The target was a single-stranded DNA-binding protein from Bacillota. The site addressed by the binder, an antibody Fv, comprised a helix and the neighboring strands and loops.

Target sequence: MNNVCMSGRLAVVPEIKITKSGKEVVNATIAINRNRKDANGARIADFFDFTVWGQTAEYLAKFADKGARIEISGALRQQKYTNVAGQIVYSVYIEVGSLEIIDYKENKENKAESKPASSDGPNYLTGAPVDIPDDGMPF

Starting Fv: VH: QVQLQQSGAELMKPGASVKISCKSTGYTFTSGRMEWIKQRPGHGLEWIGEIFTFNGFANYNEKFKGKATFTADTSSNTAYMQLSSLTFEDSAVYYCARVDYSDTPGSMAYWGQGTSVTVSS VL: DIVMTQSPSSLSASLGGRVTITCKASQDIKDFLGWYQHRPGKGPRLLIHYASILHPGIPSRFSGGGSGRDYSFNISNLEPEDIATYYCLQHLRTSTFGGGTKLEIK

Predicted structure:
């Protein structure tokens, strides 16, 4: 069994590319907070690369901006390639089977364009700046 | 193979609402998106909008926001467009078209036969 | 909103001849463009997708090209069945048809 489920924020602007075989794809990254802070008081986040295909790629690209809350499920995939120095490089990404945009409302565009100033703080669709430290872990 | 069968012609009065259906036959209704297109007599094709049938999210031409509403029923493999507050300018042939991501990404490879809506007093 | 300017609005050409239709987008549409044919008495059909890729079953005398904001569509060896109105459609985020080109064969 190879299955991951994650909830986080989109860390890049999603952009559709067309592969050589004519398929639509988006390569993107999900940011997931650990609810911890580093030694400098900055909030710790993990960043995971993911790939969506076809309909899911179009859905993501049409309805989500950078910072949107998303949920993904899929499988971990490994890819191997040889870099220009002749070294074998391994990378891991999530091949997404399903994706949901959590702040999928048309109001996201309205908030960004018509009434962004009426919110009490930053839009909920963007990553927060570093906040108050939770604790100081010696490790 | 995908086939799209639209509901029949409608004769409507101004101010009424009409709901046009587009039934898909073939597999995987939820693996594509449905597009809606208008053509008035003597005019070109005009994109109304689209619906992603797997989750119901719709993307509308700004001109048709408030006029057209899309829904999809996965149990019957049928997409719907409702036109509200009909005026004489809504008299047109309306097409549904399907984007199938396995063959021709992004493009409308399959078209319904068209539904004529006539608004007259 | 992306505006598509399609030229010319009408064409007249001889059998066996060649025509060119152009579409200009108001911004870079990254080859997200299709070409469609609407013959009298028939429904629209897809000819070219992703700016230059011929849809299966479409004769090779149809072709498309261009990039960025500037796209072209060509028909060579014109046949009587090519009498139709032709449209470009951009589909980057929303979709916009060009104004159409009515082709007649004299």
């Amino acid at each position: 069994m190879n299955n991951v489920c994650m909830s986080g924020r989109l860390a890049v602007v999603p952009e559709i590319k067309i592969t050589k075989s004519g398929k639509e794809v988006v390569n993107a990254t999900i940011a997931i907070n650990r609810n911890r802070k580093d030694a400098n008081g900055a909030r710790i986040a993990d960043f995971f690369d993911f790939t969506v295909w076809g309909q899911t790629a179009e859905y993501l690209a049409k309805f989500a901006d950078k910072g949107a809350r998303i949920e993904i499920s899929g499988a971990l995939r490994q890819q191997k390639y040889t870099n220009v120095a002749g070294q074998i490089v391994y990378s891991v990404y999530i091949e997404v089977g399903s994706l949901e945009i959590i702040d999928y409302k048309e109001n996201k565009e309205n908030k960004a364009e018509s009434k962004p100033a009426s919110s009490d703080g930053p839009n909920y669709l963007t990553g927060a700046p570093v906040d108050i430290p939770d604790d100081g872990m010696p490790f | 193979q995908v086939q799209l069968q639209q509901s029949g012609a409608e004769l409507m009065k101004p101010g009424a609402s009409v709901k046009i259906s587009c039934k898909s036959t073939g597999y995987t209704f939820t693996s594509g998106r449905m597009e809606w297109i208008k053509q008035r007599p003597g005019h070109g094709l005009e994109w109304i909008g689209e619906i992603f049938t797997f989750n119901g999210f719709a993307n509308y031409n700004e001109k048709f926001k408030g006029k057209a509403t899309f829904t999809a029923d996965t149990s019957s493999n049928t997409a719907y467009m409702q036109l509200s507050s009909l005026t004489f300018e809504d008299s047109a042939v309306y097409y549904c078209a399907r984007v199938d991501y396995s063959d021709t990404p992004g493009s409308m490879a399959y078209w319904g036969q068209g539904t004529s809506v006539t608004v007259s007093s | 909103d992306i505006v598509m300017t399609q030229s010319p609005s009408s064409l007249s050409a001889s059998l066996g001849g060649r025509v060119t239709i152009t579409c200009k987008a108001s911004q870079d549409i990254k080859d997200f463009l299709g070409w469609y044919q609407h013959r009298p008495g028939k429904g629209p059909r897809l000819l070219i997708h992703y700016a230059s890729i011929l849809h299966p079953g479409i004769p090779s005398r149809f072709s498309g090209g261009g990039s960025g904001r500037d796209y072209s569509f060509n028909i060579s060896n014109l046949e009587p069945e090519d009498i139709a109105t032709y449209y470009c459609l951009q589909h980057l985020r929303t979709s916009t048809f060009g104004g159409g080109t009515k082709l007649e064969i004299k």

All structures and binding effects described here were computed, and none is an experimental finding. Binder residues are labeled HC (heavy chain) or LC (light chain) and numbered sequentially along each chain; unlabeled residues belong to the target. Initially, the HC faced the helix from Gln55 to Phe63, while the LC reached Glu15, Ile16, Ile18 and Lys62. Each design was built from and compared with the reference, the best design up to that point.

The HC N55M variant was predicted to bind far less tightly than the reference. HC Asn55, in CDR-H2, had only grazed Tyr59. With the longer, nonpolar methionine, no reliable pose emerged, a loss that so faint a contact did not explain.

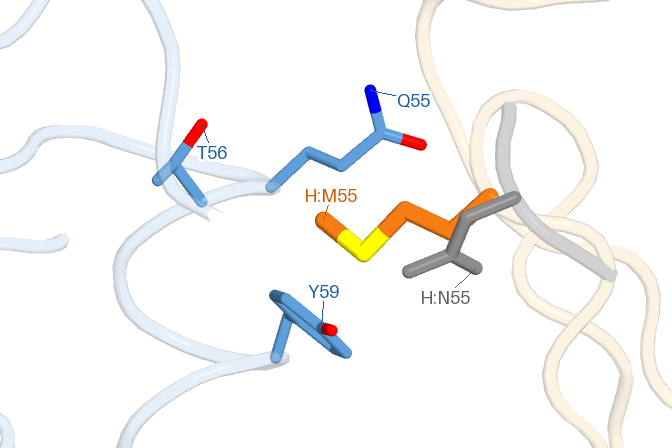
HC N55M overlaid on the earlier pose near Gln55, Thr56 and Tyr59, with the old side chain gray, the new one orange and target residues blue. Throughout, dashed lines are the polar contacts of just the one model drawn; the text follows the consensus of the predictions, so the two can differ.

In the HC R33Y + HC A58P variant, the modelled hold on the target was much weaker. HC Arg33 in CDR-H1 had formed a salt bridge with Glu58, despite lying near the like-charged Lys62, and HC Ala58 had brushed Phe63. The variant could not be placed with confidence. Either the lost charge or proline's backbone constraint could have been responsible.

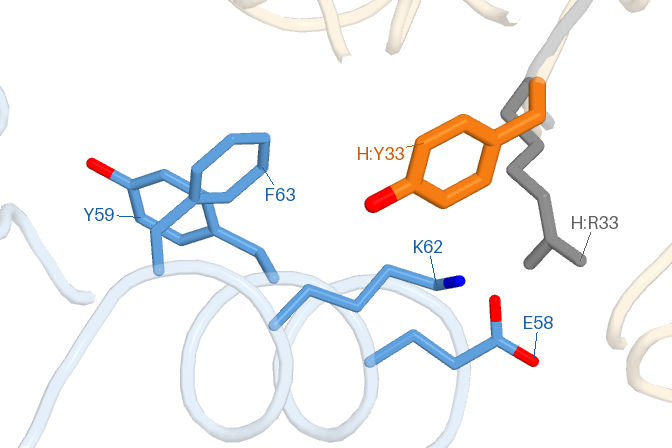
HC R33Y overlaid on the earlier pose beside Glu58, Tyr59, Lys62 and Phe63.

With HC N55Y + HC P105V, predicted binding improved greatly, and this design became the reference. HC Tyr55 lay against Gln55, Thr56 and Tyr59 and hydrogen-bonded to Thr56. In CDR-H3, HC Val105 packed against Ile18 and Glu24, where proline had met Gly22 and Glu24. The pose shifted, adding backbone hydrogen bonds from HC Thr53 and HC Phe54 to Gln55 and from HC Gly106 to Glu24, while HC Phe54 lost its helix packing. Neither replacement could be credited alone.

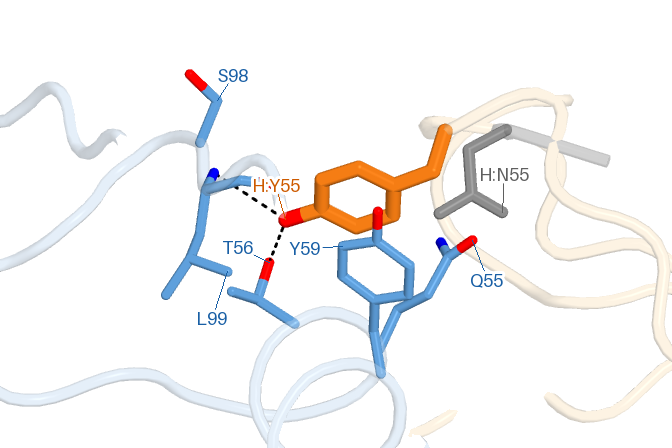
HC N55Y with Gln55, Thr56 and Tyr59.

LC R93S seemed to hurt predicted binding severely. In the reference, LC Arg93 of CDR-L3 lay only at the margins of Lys62 and Lys105, yet serine left the pose uncertain. These light contacts offered no clear explanation.

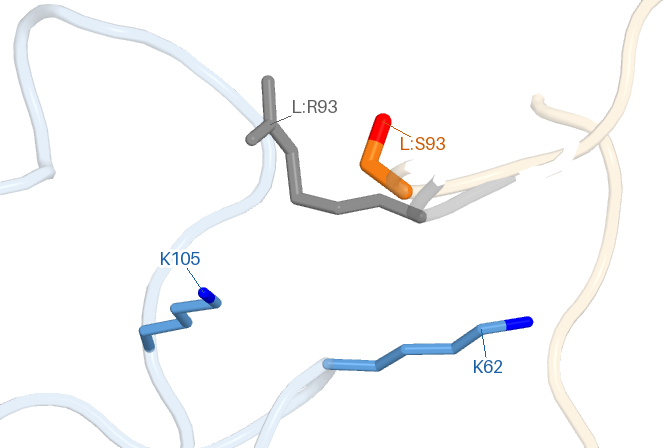
LC R93S overlaid on the earlier pose near Lys62 and Lys105.

Following HC F52Y, the binder was predicted to bind more strongly, and the replacement was retained. HC Phe52 in CDR-H2 had rested on Gln55, Glu58, Tyr59 and Phe63. In a shifted pose, tyrosine kept Gln55 and Phe63 and hydrogen-bonded to Lys62, although the HC Glu50 salt bridge to that lysine was lost. A ring with a hydroxyl probably suited this partly aromatic, partly charged surface.

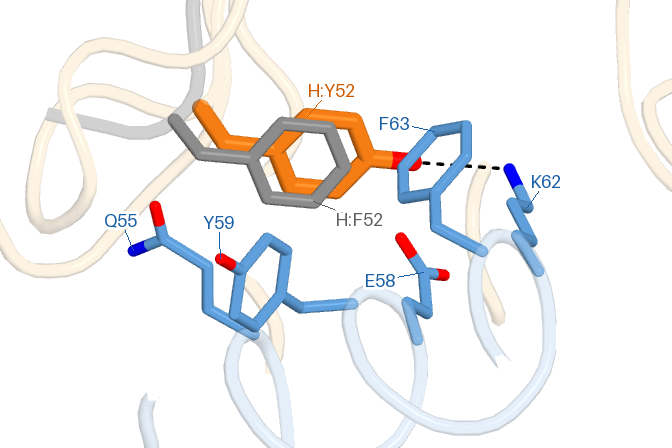
HC F52Y among Gln55, Glu58, Tyr59, Lys62 and Phe63.

HC S31F + HC V105A was expected to come out far behind the reference. HC Ser31 in CDR-H1 had skimmed Gln55, and HC Val105 had packed against Ile18 and Glu24. No dependable pose was obtained. Alanine may have left a gap, or phenylalanine may have crowded the helix.

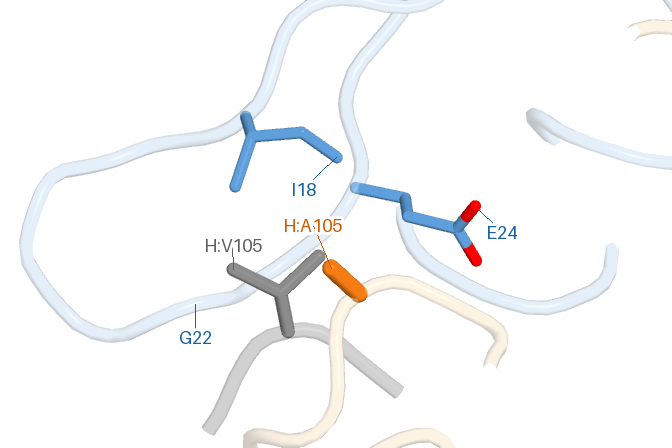
HC V105A with Ile18, Gly22 and Glu24.

The HC Y101A variant was predicted to bind far less tightly. HC Tyr101 in CDR-H3 had covered Glu24, Gly54, Gln55 and Glu58 and hydrogen-bonded to Glu58. Alanine offers neither ring nor hydroxyl, which probably explained why no convincing pose remained.

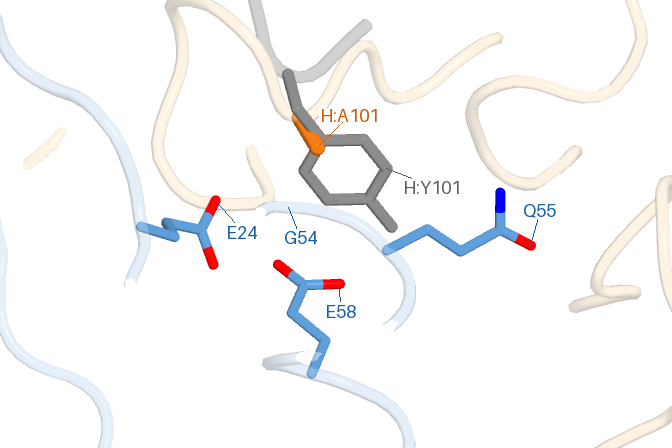
HC Y101A overlaid on the earlier pose near Glu24, Gly54, Gln55 and Glu58.

In the HC E50I variant, the computed hold was much weaker. HC Glu50 in CDR-H2 had only marginal contact with Lys62 at this stage, and isoleucine made no lasting contact. The HC Tyr52 hydrogen bond to Lys62 disappeared, as did the backbone bonds from HC Thr53 and HC Phe54 to Gln55. A negative charge near the lysine may have steadied the whole loop.

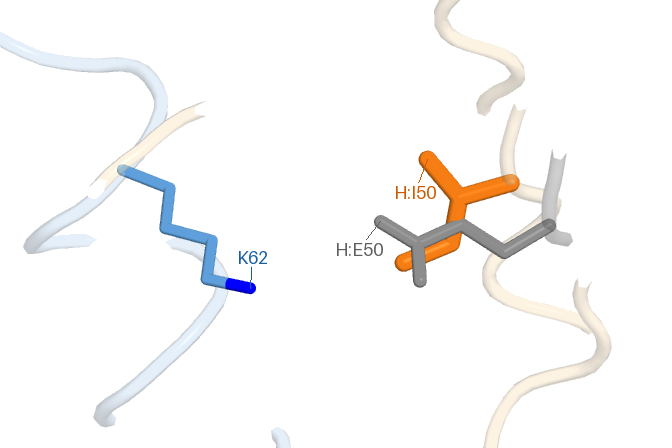
HC E50I beside Lys62.

With HC F57A + LC D31K, predicted binding improved, and both replacements were carried forward. HC Ala57 in CDR-H2 kept the packing against Tyr59 and Phe63 but lost Tyr104. LC position 31, in CDR-L1, made no persistent contact with either charge. The HC Glu50 salt bridge to Lys62 returned and HC Tyr52 gained packing and a hydrogen bond with Glu58, while HC Thr53 and HC Phe54 lost their bonds to Gln55. Less bulk may have let the loop settle, but the replacements were not separated.

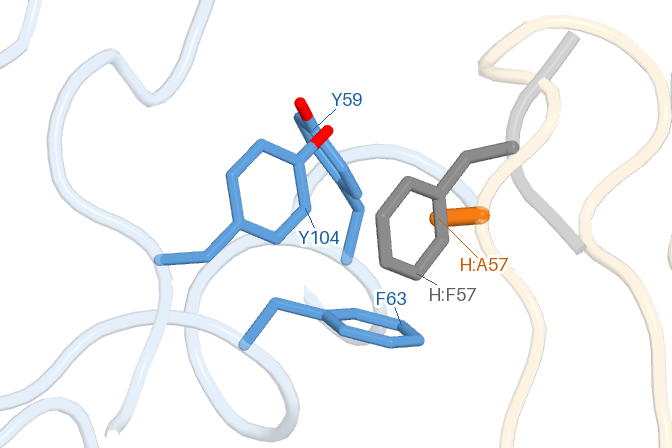
HC F57A with Tyr59, Phe63 and Tyr104.

LC Y50G seemed to help predicted binding and gave a new reference. LC Tyr50 in CDR-L2 had leaned on Ile18, whereas glycine had no stable contact. The pose moved: LC Lys30 hydrogen-bonded to the Ile16 backbone, and LC Phe32 gained Lys17 and Glu24. Removing the ring apparently let CDR-L1 approach, outweighing the lost backbone bonds from HC Gly106 to Glu24 and LC Arg93 to Lys62.

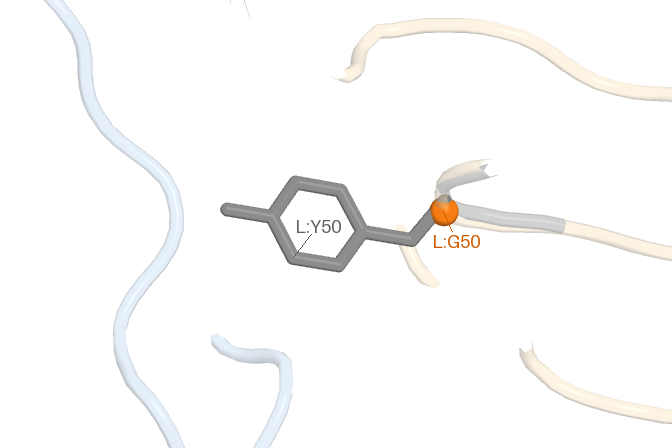
LC Y50G, with the old binder overlaid on the new pose and no target residue near enough to draw.

Following HC F54R, the binder was predicted to bind about as strongly as before, and the reference stood. HC Phe54 in CDR-H2 had packed against Ser119. Arginine only brushed Gln55 and Thr56, while HC Ser31 gained a backbone hydrogen bond to Gln55, suggesting an even trade.

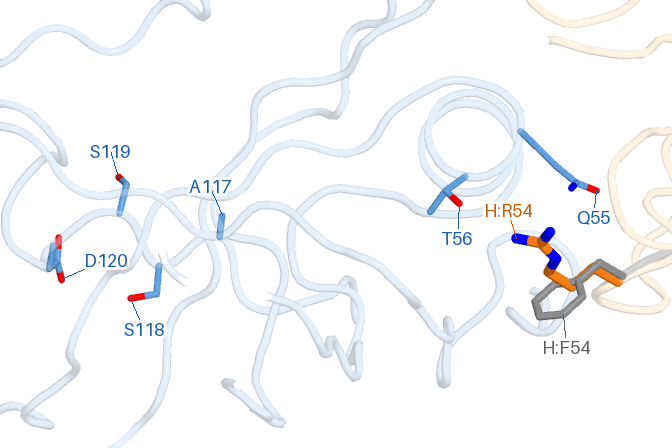
HC F54R near Gln55, Thr56 and Ser119.

HC G32L + HC Y101M was expected to fall behind the reference. Leucine in CDR-H1, like glycine, scarcely reached Gln55, and methionine kept none of the HC Tyr101 contacts with Gly54, Gln55 and Glu58. Gln55 gained a backbone bond from HC Arg33 but lost that from HC Thr30, along with packing by HC Tyr52 and HC Tyr55. The earlier alanine result pointed to the missing tyrosine, although leucine may have contributed.

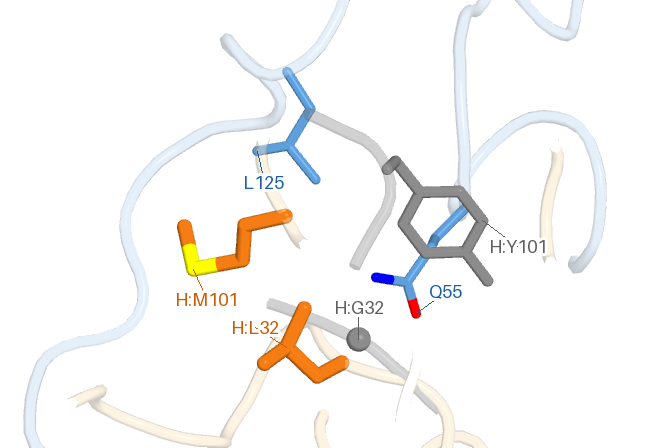
HC G32L + HC Y101M near Gln55 and Leu125, with the old binder overlaid on the new pose.

The HC Y55N + HC A58T variant was predicted to bind about as well as the reference and was not adopted. Asparagine exchanged the tyrosine's packing and Thr56 bond for a hydrogen bond to Tyr59, and HC Thr58 stayed peripheral to Phe63. In a shifted pose, HC Phe54 returned to Gln55 and Tyr59, perhaps substituting for the lost ring.

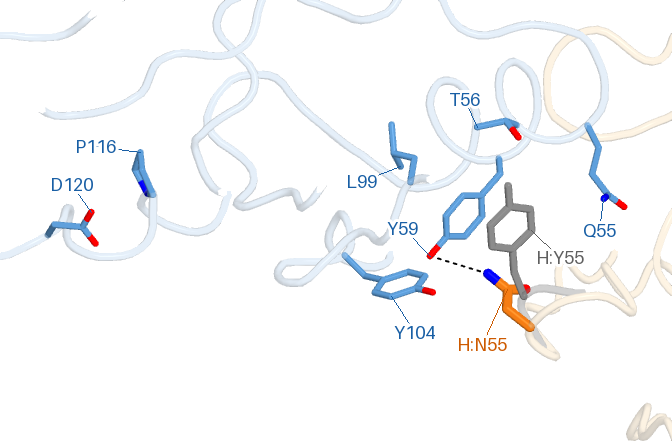
HC Y55N with Gln55, Thr56 and Tyr59.

In the HC Y52K variant, the modelled hold was much weaker, with no trustworthy pose. HC Tyr52 had packed against Gln55, Glu58, Lys62 and Phe63, hydrogen-bonding to both charged residues. Lysine probably failed to replace the ring's surface and may have repelled Lys62.

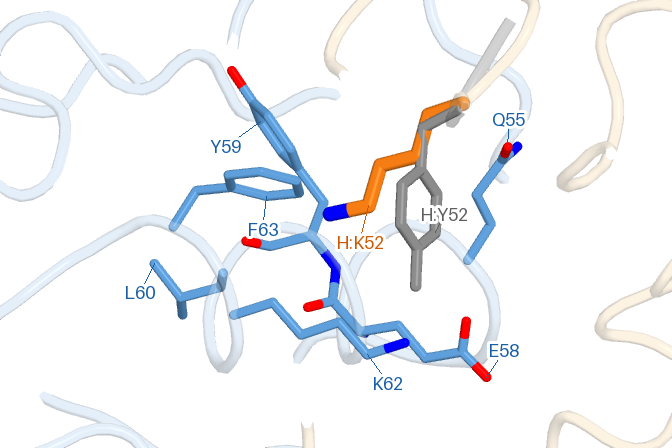
HC Y52K overlaid on the earlier pose among Gln55, Glu58, Lys62 and Phe63.

With HC G32V, predicted binding held roughly steady, and the reference was kept. Valine, like glycine, only grazed Gln55. The HC Thr30 backbone bond to Gln55 was lost at no evident cost.

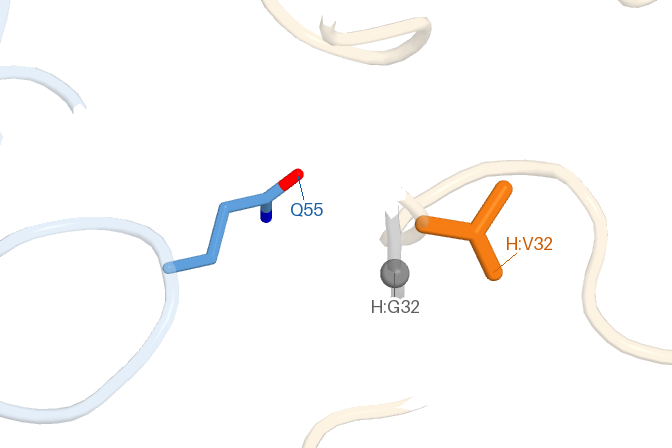
HC G32V beside Gln55.

HC S31L seemed not to matter for predicted binding and was not retained. Both serine and leucine sat at the fringe of Gln55, so the added hydrophobic surface apparently found no partner.

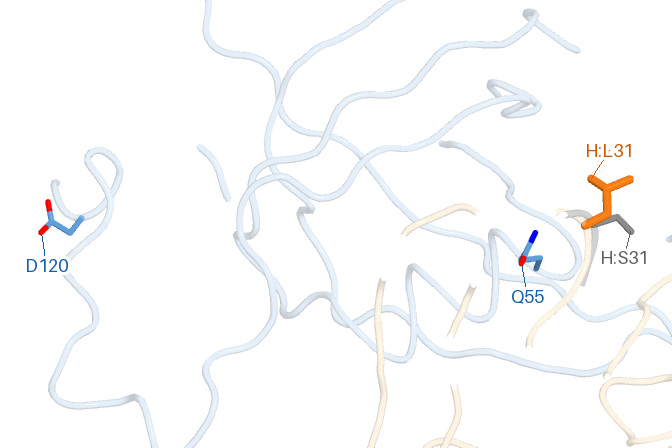
HC S31L near Gln55 and Asp120.

The best design overall carried HC F52Y + HC N55Y + HC F57A + HC P105V + LC D31K + LC Y50G. It had a confidently modelled interface and was predicted to bind far better than the starting Fv.

Final Fv: VH: QVQLQQSGAELMKPGASVKISCKSTGYTFTSGRMEWIKQRPGHGLEWIGEIYTFYGAANYNEKFKGKATFTADTSSNTAYMQLSSLTFEDSAVYYCARVDYSDTVGSMAYWGQGTSVTVSS VL: DIVMTQSPSSLSASLGGRVTITCKASQDIKKFLGWYQHRPGKGPRLLIHGASILHPGIPSRFSGGGSGRDYSFNISNLEPEDIATYYCLQHLRTSTFGGGTKLEIK

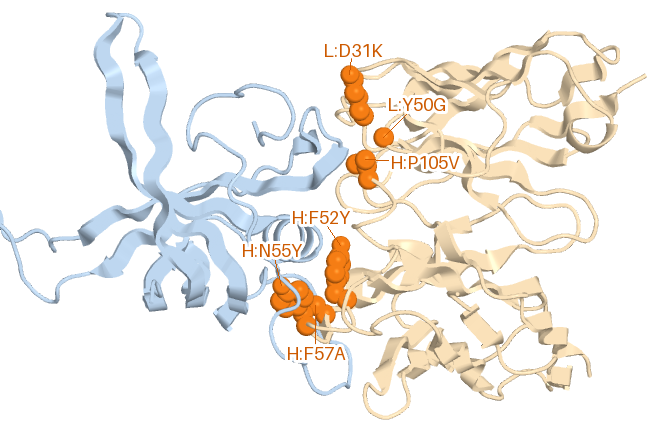
The final complex, with the target pale blue, the binder pale orange and side chains differing from the start shown as orange spheres.

The predictions favored tyrosines at HC 52 and HC 101, combining packing along the helix with hydrogen bonds to Glu58 and, for HC 52, Lys62. They also favored complementary charges: HC Glu50 opposite Lys62 and, on less direct evidence, HC Arg33 opposite Glu58. Gln55 and Tyr59 were covered by an aromatic ring from either HC 55 or HC 54. Beside Ile16 and Ile18, the preferred arrangement used HC Val105, LC Phe32 and LC Lys30, with glycine leaving room at LC 50. Alanine sufficed at HC 57, and modest changes at HC 31 and HC 32 brought no gain. The predictions argued against nonaromatic residues at HC 52 or HC 101, a hydrophobic residue at HC 50, methionine at HC 55 and shortening LC Arg93 to serine.